# An antibody Fv against a Psychrobacter helix-turn-helix protein

The target is a helix-turn-helix type 11 domain-containing protein from Psychrobacter, possibly just one domain of it. Its site combines a loop near the N-terminus with helices bearing aromatic and charged side chains.

Target sequence: MGKSLNLNRSTKSPLDNFYTIFAAVRGSNGITTAGIESLTKLNRRTIERHVKRMVQEGLISCIPRRPSGYIYQIKSEE

Starting Fv: VH: EVQLVESGGGLVQPGGSLRLSCAASGFTISDYFMSWVRQAPGKGLEWVATIIIFVGKSYYLDSVKGRFTISRDSSKNTLYLQMNSLRAEDTAVYYCAPLIDFYFDYWGQGTLVTVSS VL: DIQMTQSPSSLSASVGDRVTITCKASQNIDDELAWYQQKPGKAPKTLIYLTSNLHTGVPSRFSGSGSGTDFTLTISSLQPEDFATYFCLQNDKYRLTFGQGTKVEIK

The predicted pose of the binder on its target:
Amino acid sequence: MGKSLNLNRSTKSPLDNFYTIFAAVRGSNGITTAGIESLTKLNRRTIERHVKRMVQEGLISCIPRRPSGYIYQIKSEE
Amino acid sequence: EVQLVESGGGLVQPGGSLRLSCAASGFTISDYFMSWVRQAPGKGLEWVATIIIFVGKSYYLDSVKGRFTISRDSSKNTLYLQMNSLRAEDTAVYYCAPLIDFYFDYWGQGTLVTVSS
Amino acid sequence: DIQMTQSPSSLSASVGDRVTITCKASQNIDDELAWYQQKPGKAPKTLIYLTSNLHTGVPSRFSGSGSGTDFTLTISSLQPEDFATYFCLQNDKYRLTFGQGTKVEIK
């Protein structure tokens, strides 16, 4: 992993929020926003902004679940 | 220390080509969205292109789509903008910048491209 | 694409004045708006992200507000170093649009 853009961080290379959220979705077989929040410790609004764009741009799928809510998962390459 | 150094600008005739480079240090470009933003002399800012390296997606301003190609060489930690079929309206200072959580936090110094007969 | 219209295009004000710049989006962008400052001959720098969050090191005299389509950047007490051009930026579907800019001149 490369270096981070954090001003006060050492040479460690944490992923930016997009990559952190995307990895959580890729590493699951369907995950809710609450699940992403639990895994990443990111603010729910931040997660929602990123997943919205990821769905809009076809990087992940948003699938309704019963009785309510959504599951996000990696979209098929085809 | 974060640095972004654009280069490759210059004077070119309409219809010509240039390749811009952005050498990054202090971070790994493959971990971030990378963008080009331009500014014509005395004018406002205009987004040109963004690349999301690890998912292989690129986005372009409509007026440059098909003429410009954003790319990178991860081994050199360098972003590129290949500009073909250049027009007078492409004259601008070109900045590279990582797009972090929907905004630009770091900007290079820019490189000037002049397209003139 | 989403058009961003800034008002005014330019203004002159005295040190200590309250300055307000507006940005209007052609369609709803929720709170996903940033403000940038650019001084002559320099690259832009971030002032505000997500409508109202000050970027690190930005003086507290800068503030942002708004939602949906109407957004405001306020400088509560204009300082000599605030002479610059200000731009708003939106990001929808990773397609970005800047406002045309507002030049702030200090009398």

All structures and binding effects described here are computed, and none is measured. Numbering is sequential along each chain. Binder residues are marked heavy or light, and unmarked residues are the target's. Each mutant is built on and compared with the reference, the best design so far.

## CDR-H1 and CDR-L3

What do heavy D31A, heavy F33L and light K93G do together?

Result: Predicted binding is much stronger, and this mutant becomes the reference. In a shifted pose, heavy A31 forms a backbone hydrogen bond with D16, which the aspartate only grazed. Heavy L33 adds Y19 to the existing F18 contact, while light G93 gives up packing on Q56. Removing an acid near D16 may help, but no replacement can be credited alone.

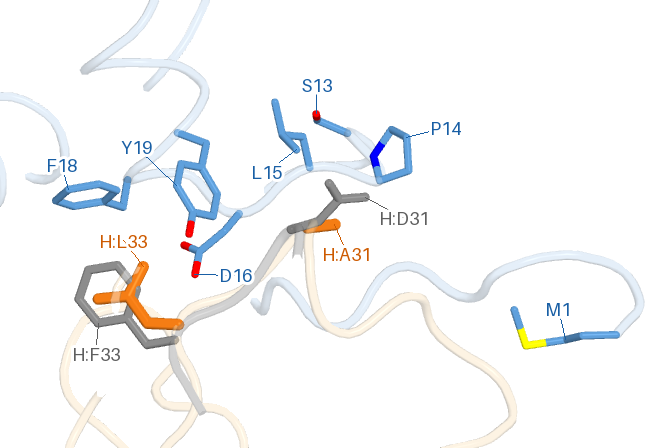
Heavy D31A and F33L near D16, F18 and Y19, with old side chains gray, new ones orange and target residues blue. Each close-up shows one of several predicted models, with close polar atoms joined by dashes; a bond that most other predictions lack is treated as absent in the text.

How does heavy L33D fare?

Result: Predicted affinity falls sharply, and no reliable pose emerges. The leucine lies against F18 and Y19, where burying a charge is probably costly.

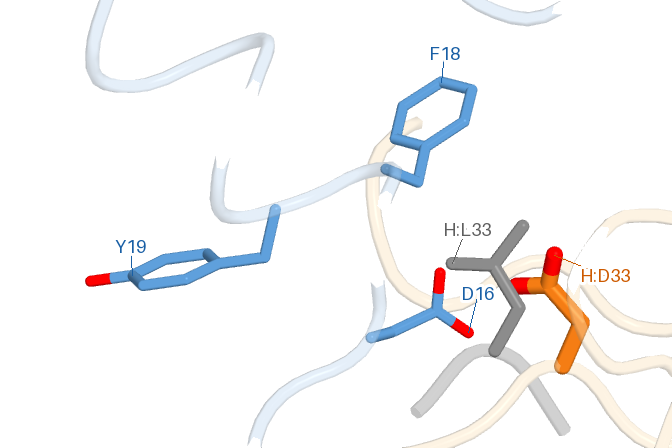
Heavy L33D with D16, F18 and Y19.

## CDR-H3 and nearby loops

What follows from heavy D101L?

Result: It is predicted to be very harmful, leaving the binding pose uncertain. Although close to the like-charged D16, the aspartate hydrogen-bonds to N17 and H50. Leucine cannot, which likely explains the loss.

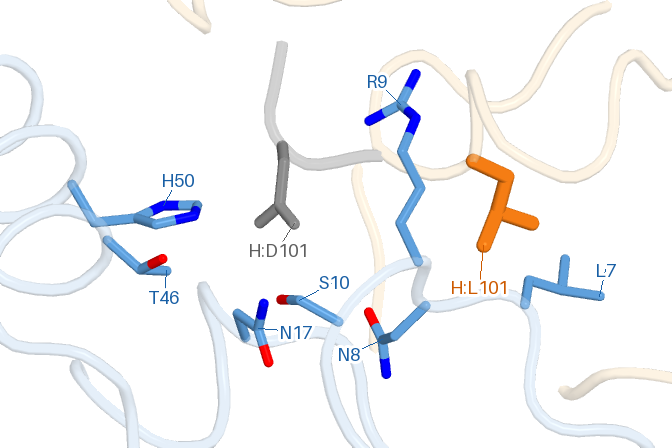
Heavy D101L, laid onto the earlier pose, with N17, T46 and H50.

What about heavy Y103F, heavy Y106F and light L50F?

Result: The set is predicted to be harmless, with no gain, and the reference stays. Heavy 103 has no lasting contact either way. The phenylalanines at heavy 106 and light 50 preserve packing on L7 and R49, respectively.

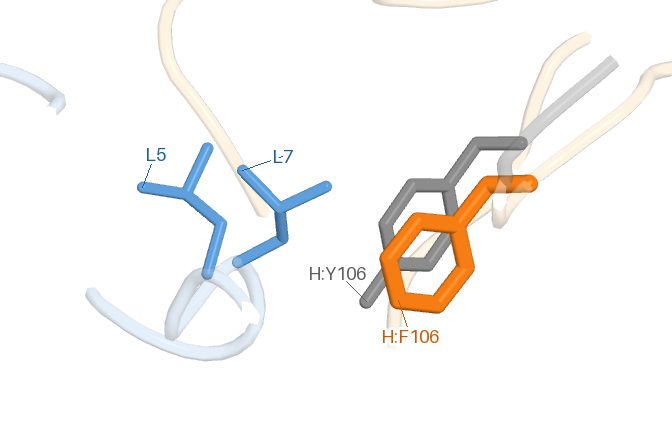
Heavy Y106F with L5 and L7.

How do heavy L33Q, P98G and Y103K compare?

Result: This mutant underperforms badly in silico. The polar heavy Q33 leaves F18 and Y19 and merely brushes D16, while heavy G98 loses a faint L7 contact and heavy 103 still makes none. The pose moves, breaking backbone hydrogen bonds to D16 and Y19. Lost hydrophobic packing is one plausible cause.

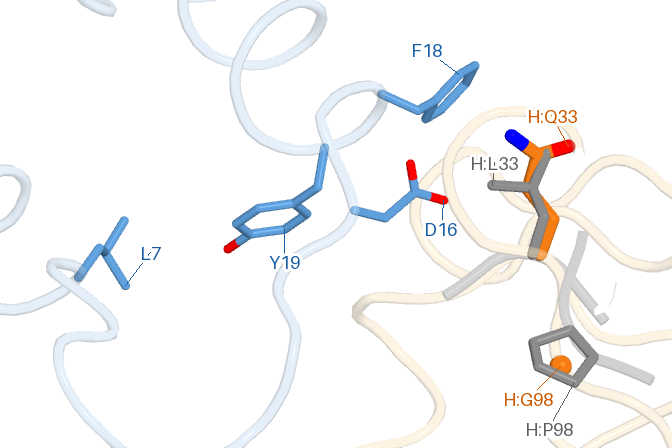
Heavy L33Q and P98G with L7, D16, F18 and Y19.

What happens with heavy Y32T, heavy L33Y and light E32D?

Result: They are predicted to destabilize the complex greatly. As the pose shifts, heavy T32 trades L7 and D16 for L15, and heavy Y33 keeps F18 but loses Y19. The shorter light D32 pairs with R45 and R49 instead of K52 and R53. The blame cannot be divided.

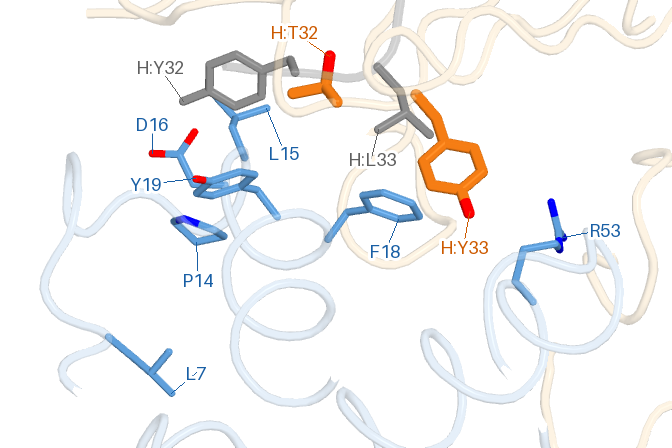
Heavy Y32T and L33Y with L7, L15, D16, F18 and Y19.

What does heavy D105R do?

Result: Predicted affinity rises, and the replacement joins the reference. Neither side chain touches the target consistently, so the contacts do not explain the gain.

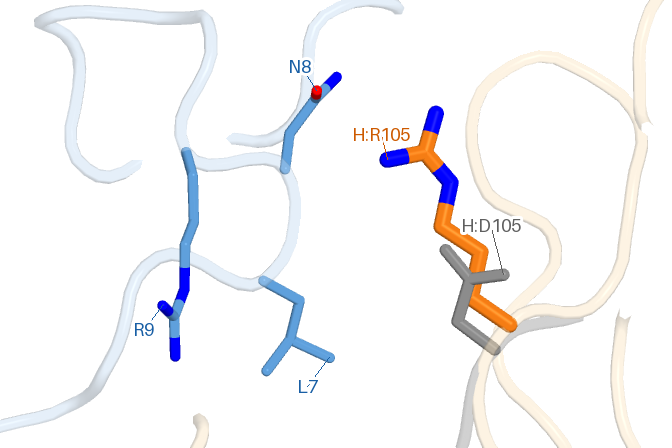
Heavy D105R with L7, N8 and R9.

Does heavy Y106V matter?

Result: Predicted binding is about the same, and the reference stands. Tyrosine packs against L7 whereas valine just grazes L5, suggesting that this packing is dispensable.

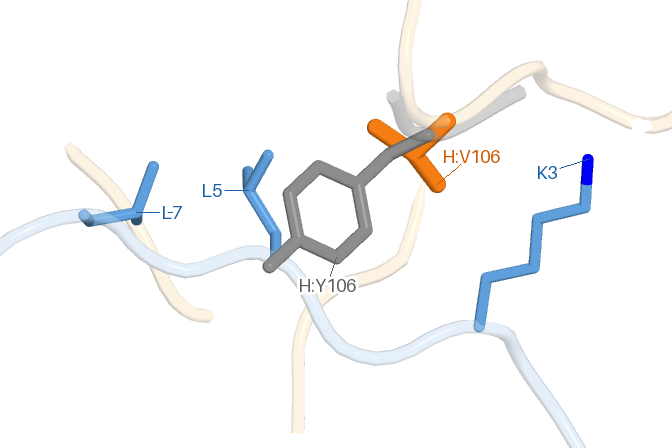
Heavy Y106V with L5 and L7.

What is the effect of heavy F102Y?

Result: Predicted binding is much weaker. Tyrosine retains the packing on R49, H50 and R53 and even adds hydrogen bonds to the target backbone. However, the pose shifts, and heavy A31 loses L15 and D16 while heavy L33 loses Y19. The hydroxyl may be accommodated only at the expense of other contacts.

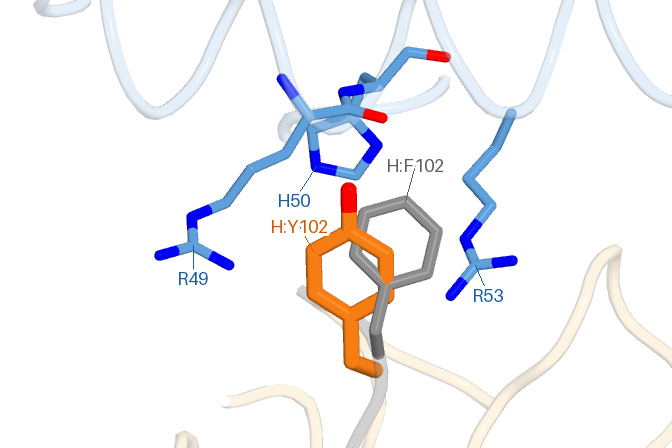
Heavy F102Y with R49, H50 and R53.

## CDR-H2 and surrounding positions

How do heavy F54K, heavy V55I and light N91R fare?

Result: Predicted affinity holds level, so they are not kept. Heavy K54 preserves the Y19 contacts and adds L15, and heavy I55 covers F18 and F22 as valine does. Light R91 swaps hydrogen bonds to R53 for a like-charge approach. Gains and losses may cancel.

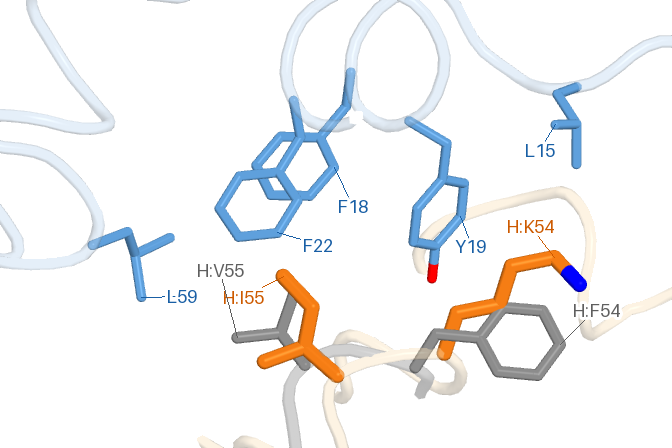
Heavy F54K and V55I with L15, F18, Y19 and F22.

And heavy S30V, in CDR-H1?

Result: It is predicted to be harmless, and the reference is unchanged. Both residues only skim Y19, so polarity here probably matters little.

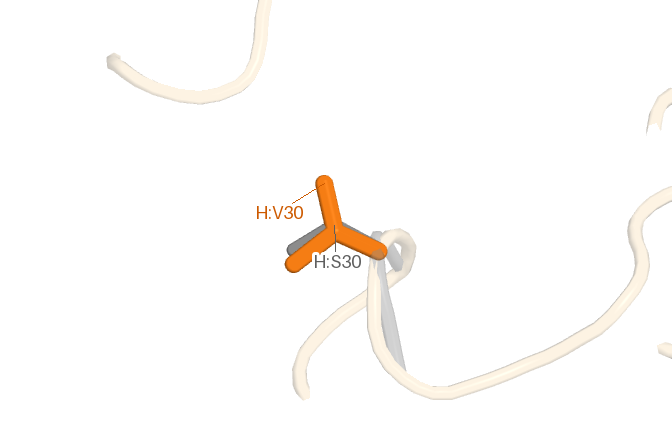
Heavy S30V, with no target residue close enough to draw.

What comes of heavy I53S, F102Y and R105D?

Result: The combination is predicted to be very harmful. Heavy S53 keeps the backbone hydrogen bond to Y19, heavy Y102 bonds to H50 but stops packing on R49, and heavy D105 gains a salt bridge with R9. That bridge does not rescue a mutant carrying two residues, heavy Y102 and D105, already disfavored individually.

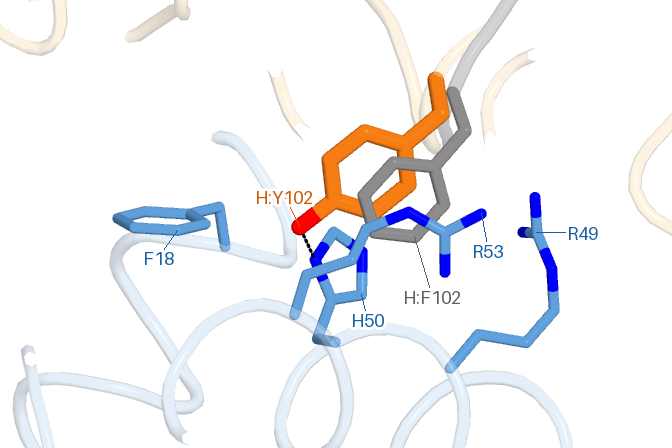
Heavy F102Y with F18, R49, H50 and R53.

How does heavy Y106M compare?

Result: It matches the reference in silico and is not adopted. Methionine loses the L7 contact, again suggesting that this position contributes little.

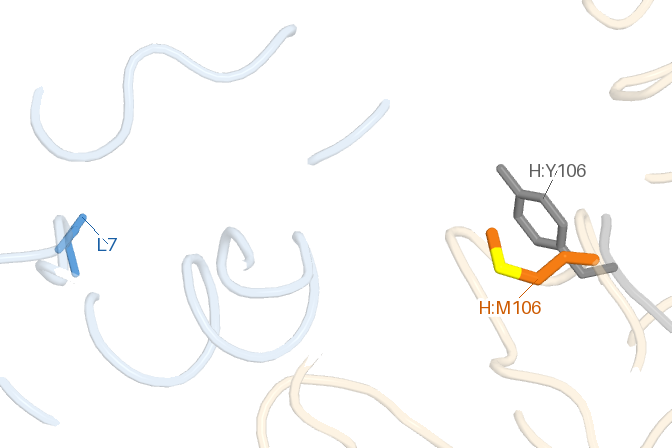
Heavy Y106M with L7.

## The loops facing F18 and Y19

What do heavy F27K and L33F do?

Result: Predicted affinity drops steeply. Heavy K27 abandons L7, and heavy F33 leaves F18 and Y19, scarcely reaching R53 in a rearranged pose. Either the new charge or the bulkier ring could be responsible.

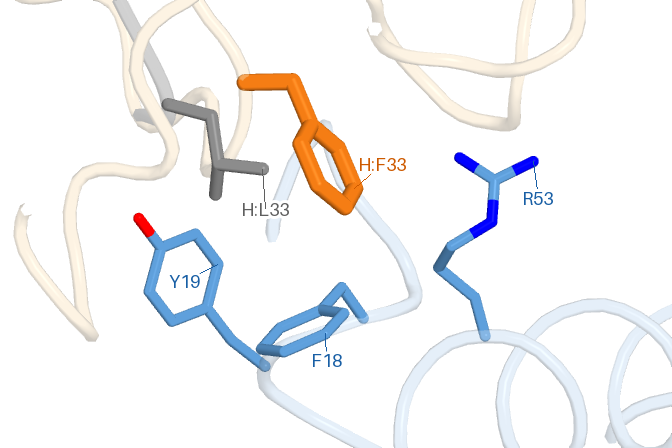
Heavy L33F with F18, Y19 and R53.

What about heavy F54W with light E32N?

Result: The pair is predicted to destabilize the complex severely. Tryptophan extends the packing from Y19 to A23 and R26, but asparagine exchanges salt bridges with R49 and R53 for a hydrogen bond to R53. Losing the acid is a plausible cause, though the larger ring may contribute.

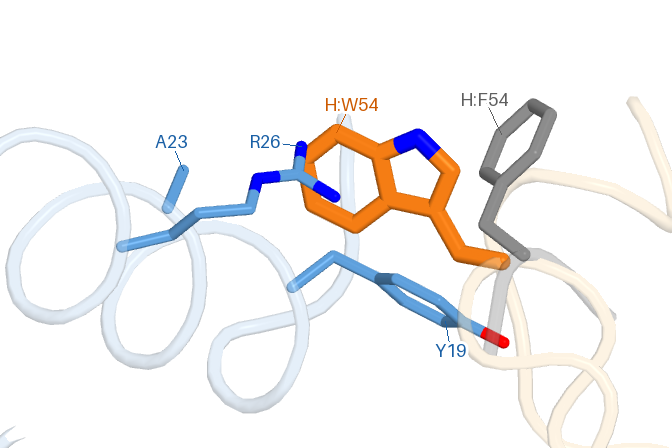
Heavy F54W with Y19, A23 and R26.

How does heavy Y32R fare?

Result: Predicted binding is weaker. Arginine gains a salt bridge with D16 and contacts with L15, but gives up the tyrosine's packing on L7, and the pose moves. The ring seems to suit this loop better than a complementary charge.

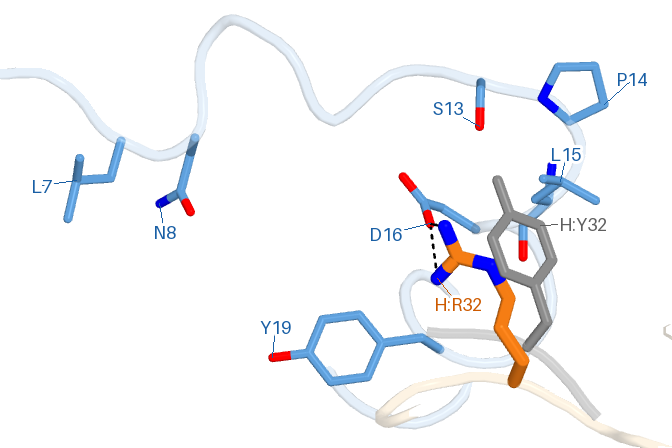
Heavy Y32R with L7, L15 and D16.

What happens with heavy I53F and V55P?

Result: This mutant outperforms the reference in silico and takes its place. Heavy F53 retains the backbone hydrogen bond to Y19, and heavy P55 keeps F22 while releasing F18. Between them, heavy F54 moves from Y19 onto F22 and R26. Proline may favor this loop shape, but the two effects are not separated.

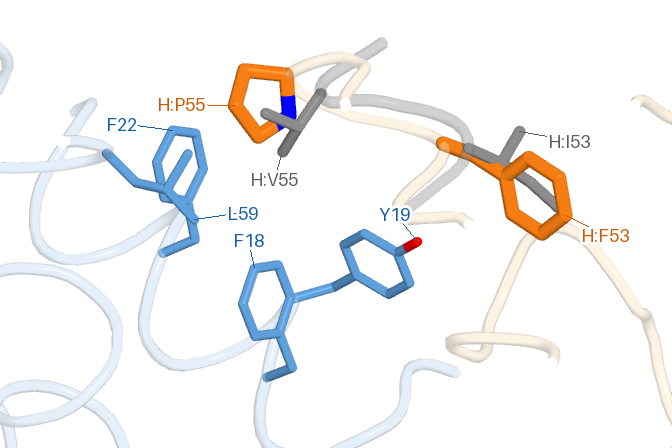
Heavy I53F and V55P with F18, Y19 and F22.

## What this target wants from a binder

The best design carries heavy D31A, F33L, I53F, V55P and D105R, plus light K93G. Its modelled interface is confident, and its predicted binding is much stronger than the starting Fv's.

Final Fv: VH: EVQLVESGGGLVQPGGSLRLSCAASGFTISAYLMSWVRQAPGKGLEWVATIIFFPGKSYYLDSVKGRFTISRDSSKNTLYLQMNSLRAEDTAVYYCAPLIDFYFRYWGQGTLVTVSS VL: DIQMTQSPSSLSASVGDRVTITCKASQNIDDELAWYQQKPGKAPKTLIYLTSNLHTGVPSRFSGSGSGTDFTLTISSLQPEDFATYFCLQNDGYRLTFGQGTKVEIK

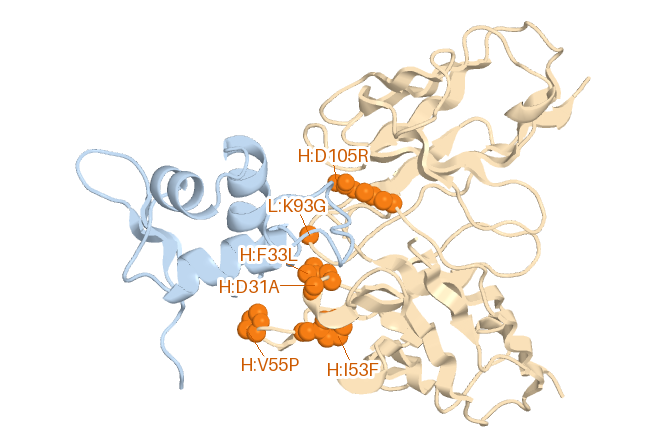
The whole final complex, with the target pale blue, the binder pale orange and side chains that differ from the start as orange spheres.

The predictions favor nonpolar packing on F18, Y19 and F22, with leucine at heavy 33 and the F53, F54 and P55 stretch of the heavy chain. Beside the N-terminal loop, they favor tyrosine at heavy 32 and, less certainly, alanine at heavy 31. CDR-H3 does best with aspartate at heavy 101 for N17 and H50, phenylalanine at heavy 102 against R49, H50 and R53, and, for unclear reasons, arginine at heavy 105. Acids at light 30, 31, 32 and 92 complement R49, K52 and R53, although none is tested alone. Heavy 30 and 106 appear tolerant.

The predictions argue against an acid at heavy 33, leucine at heavy 101, an added hydroxyl at heavy 102 and arginine at heavy 32. They also caution against trading established packing for a new hydrogen bond or salt bridge.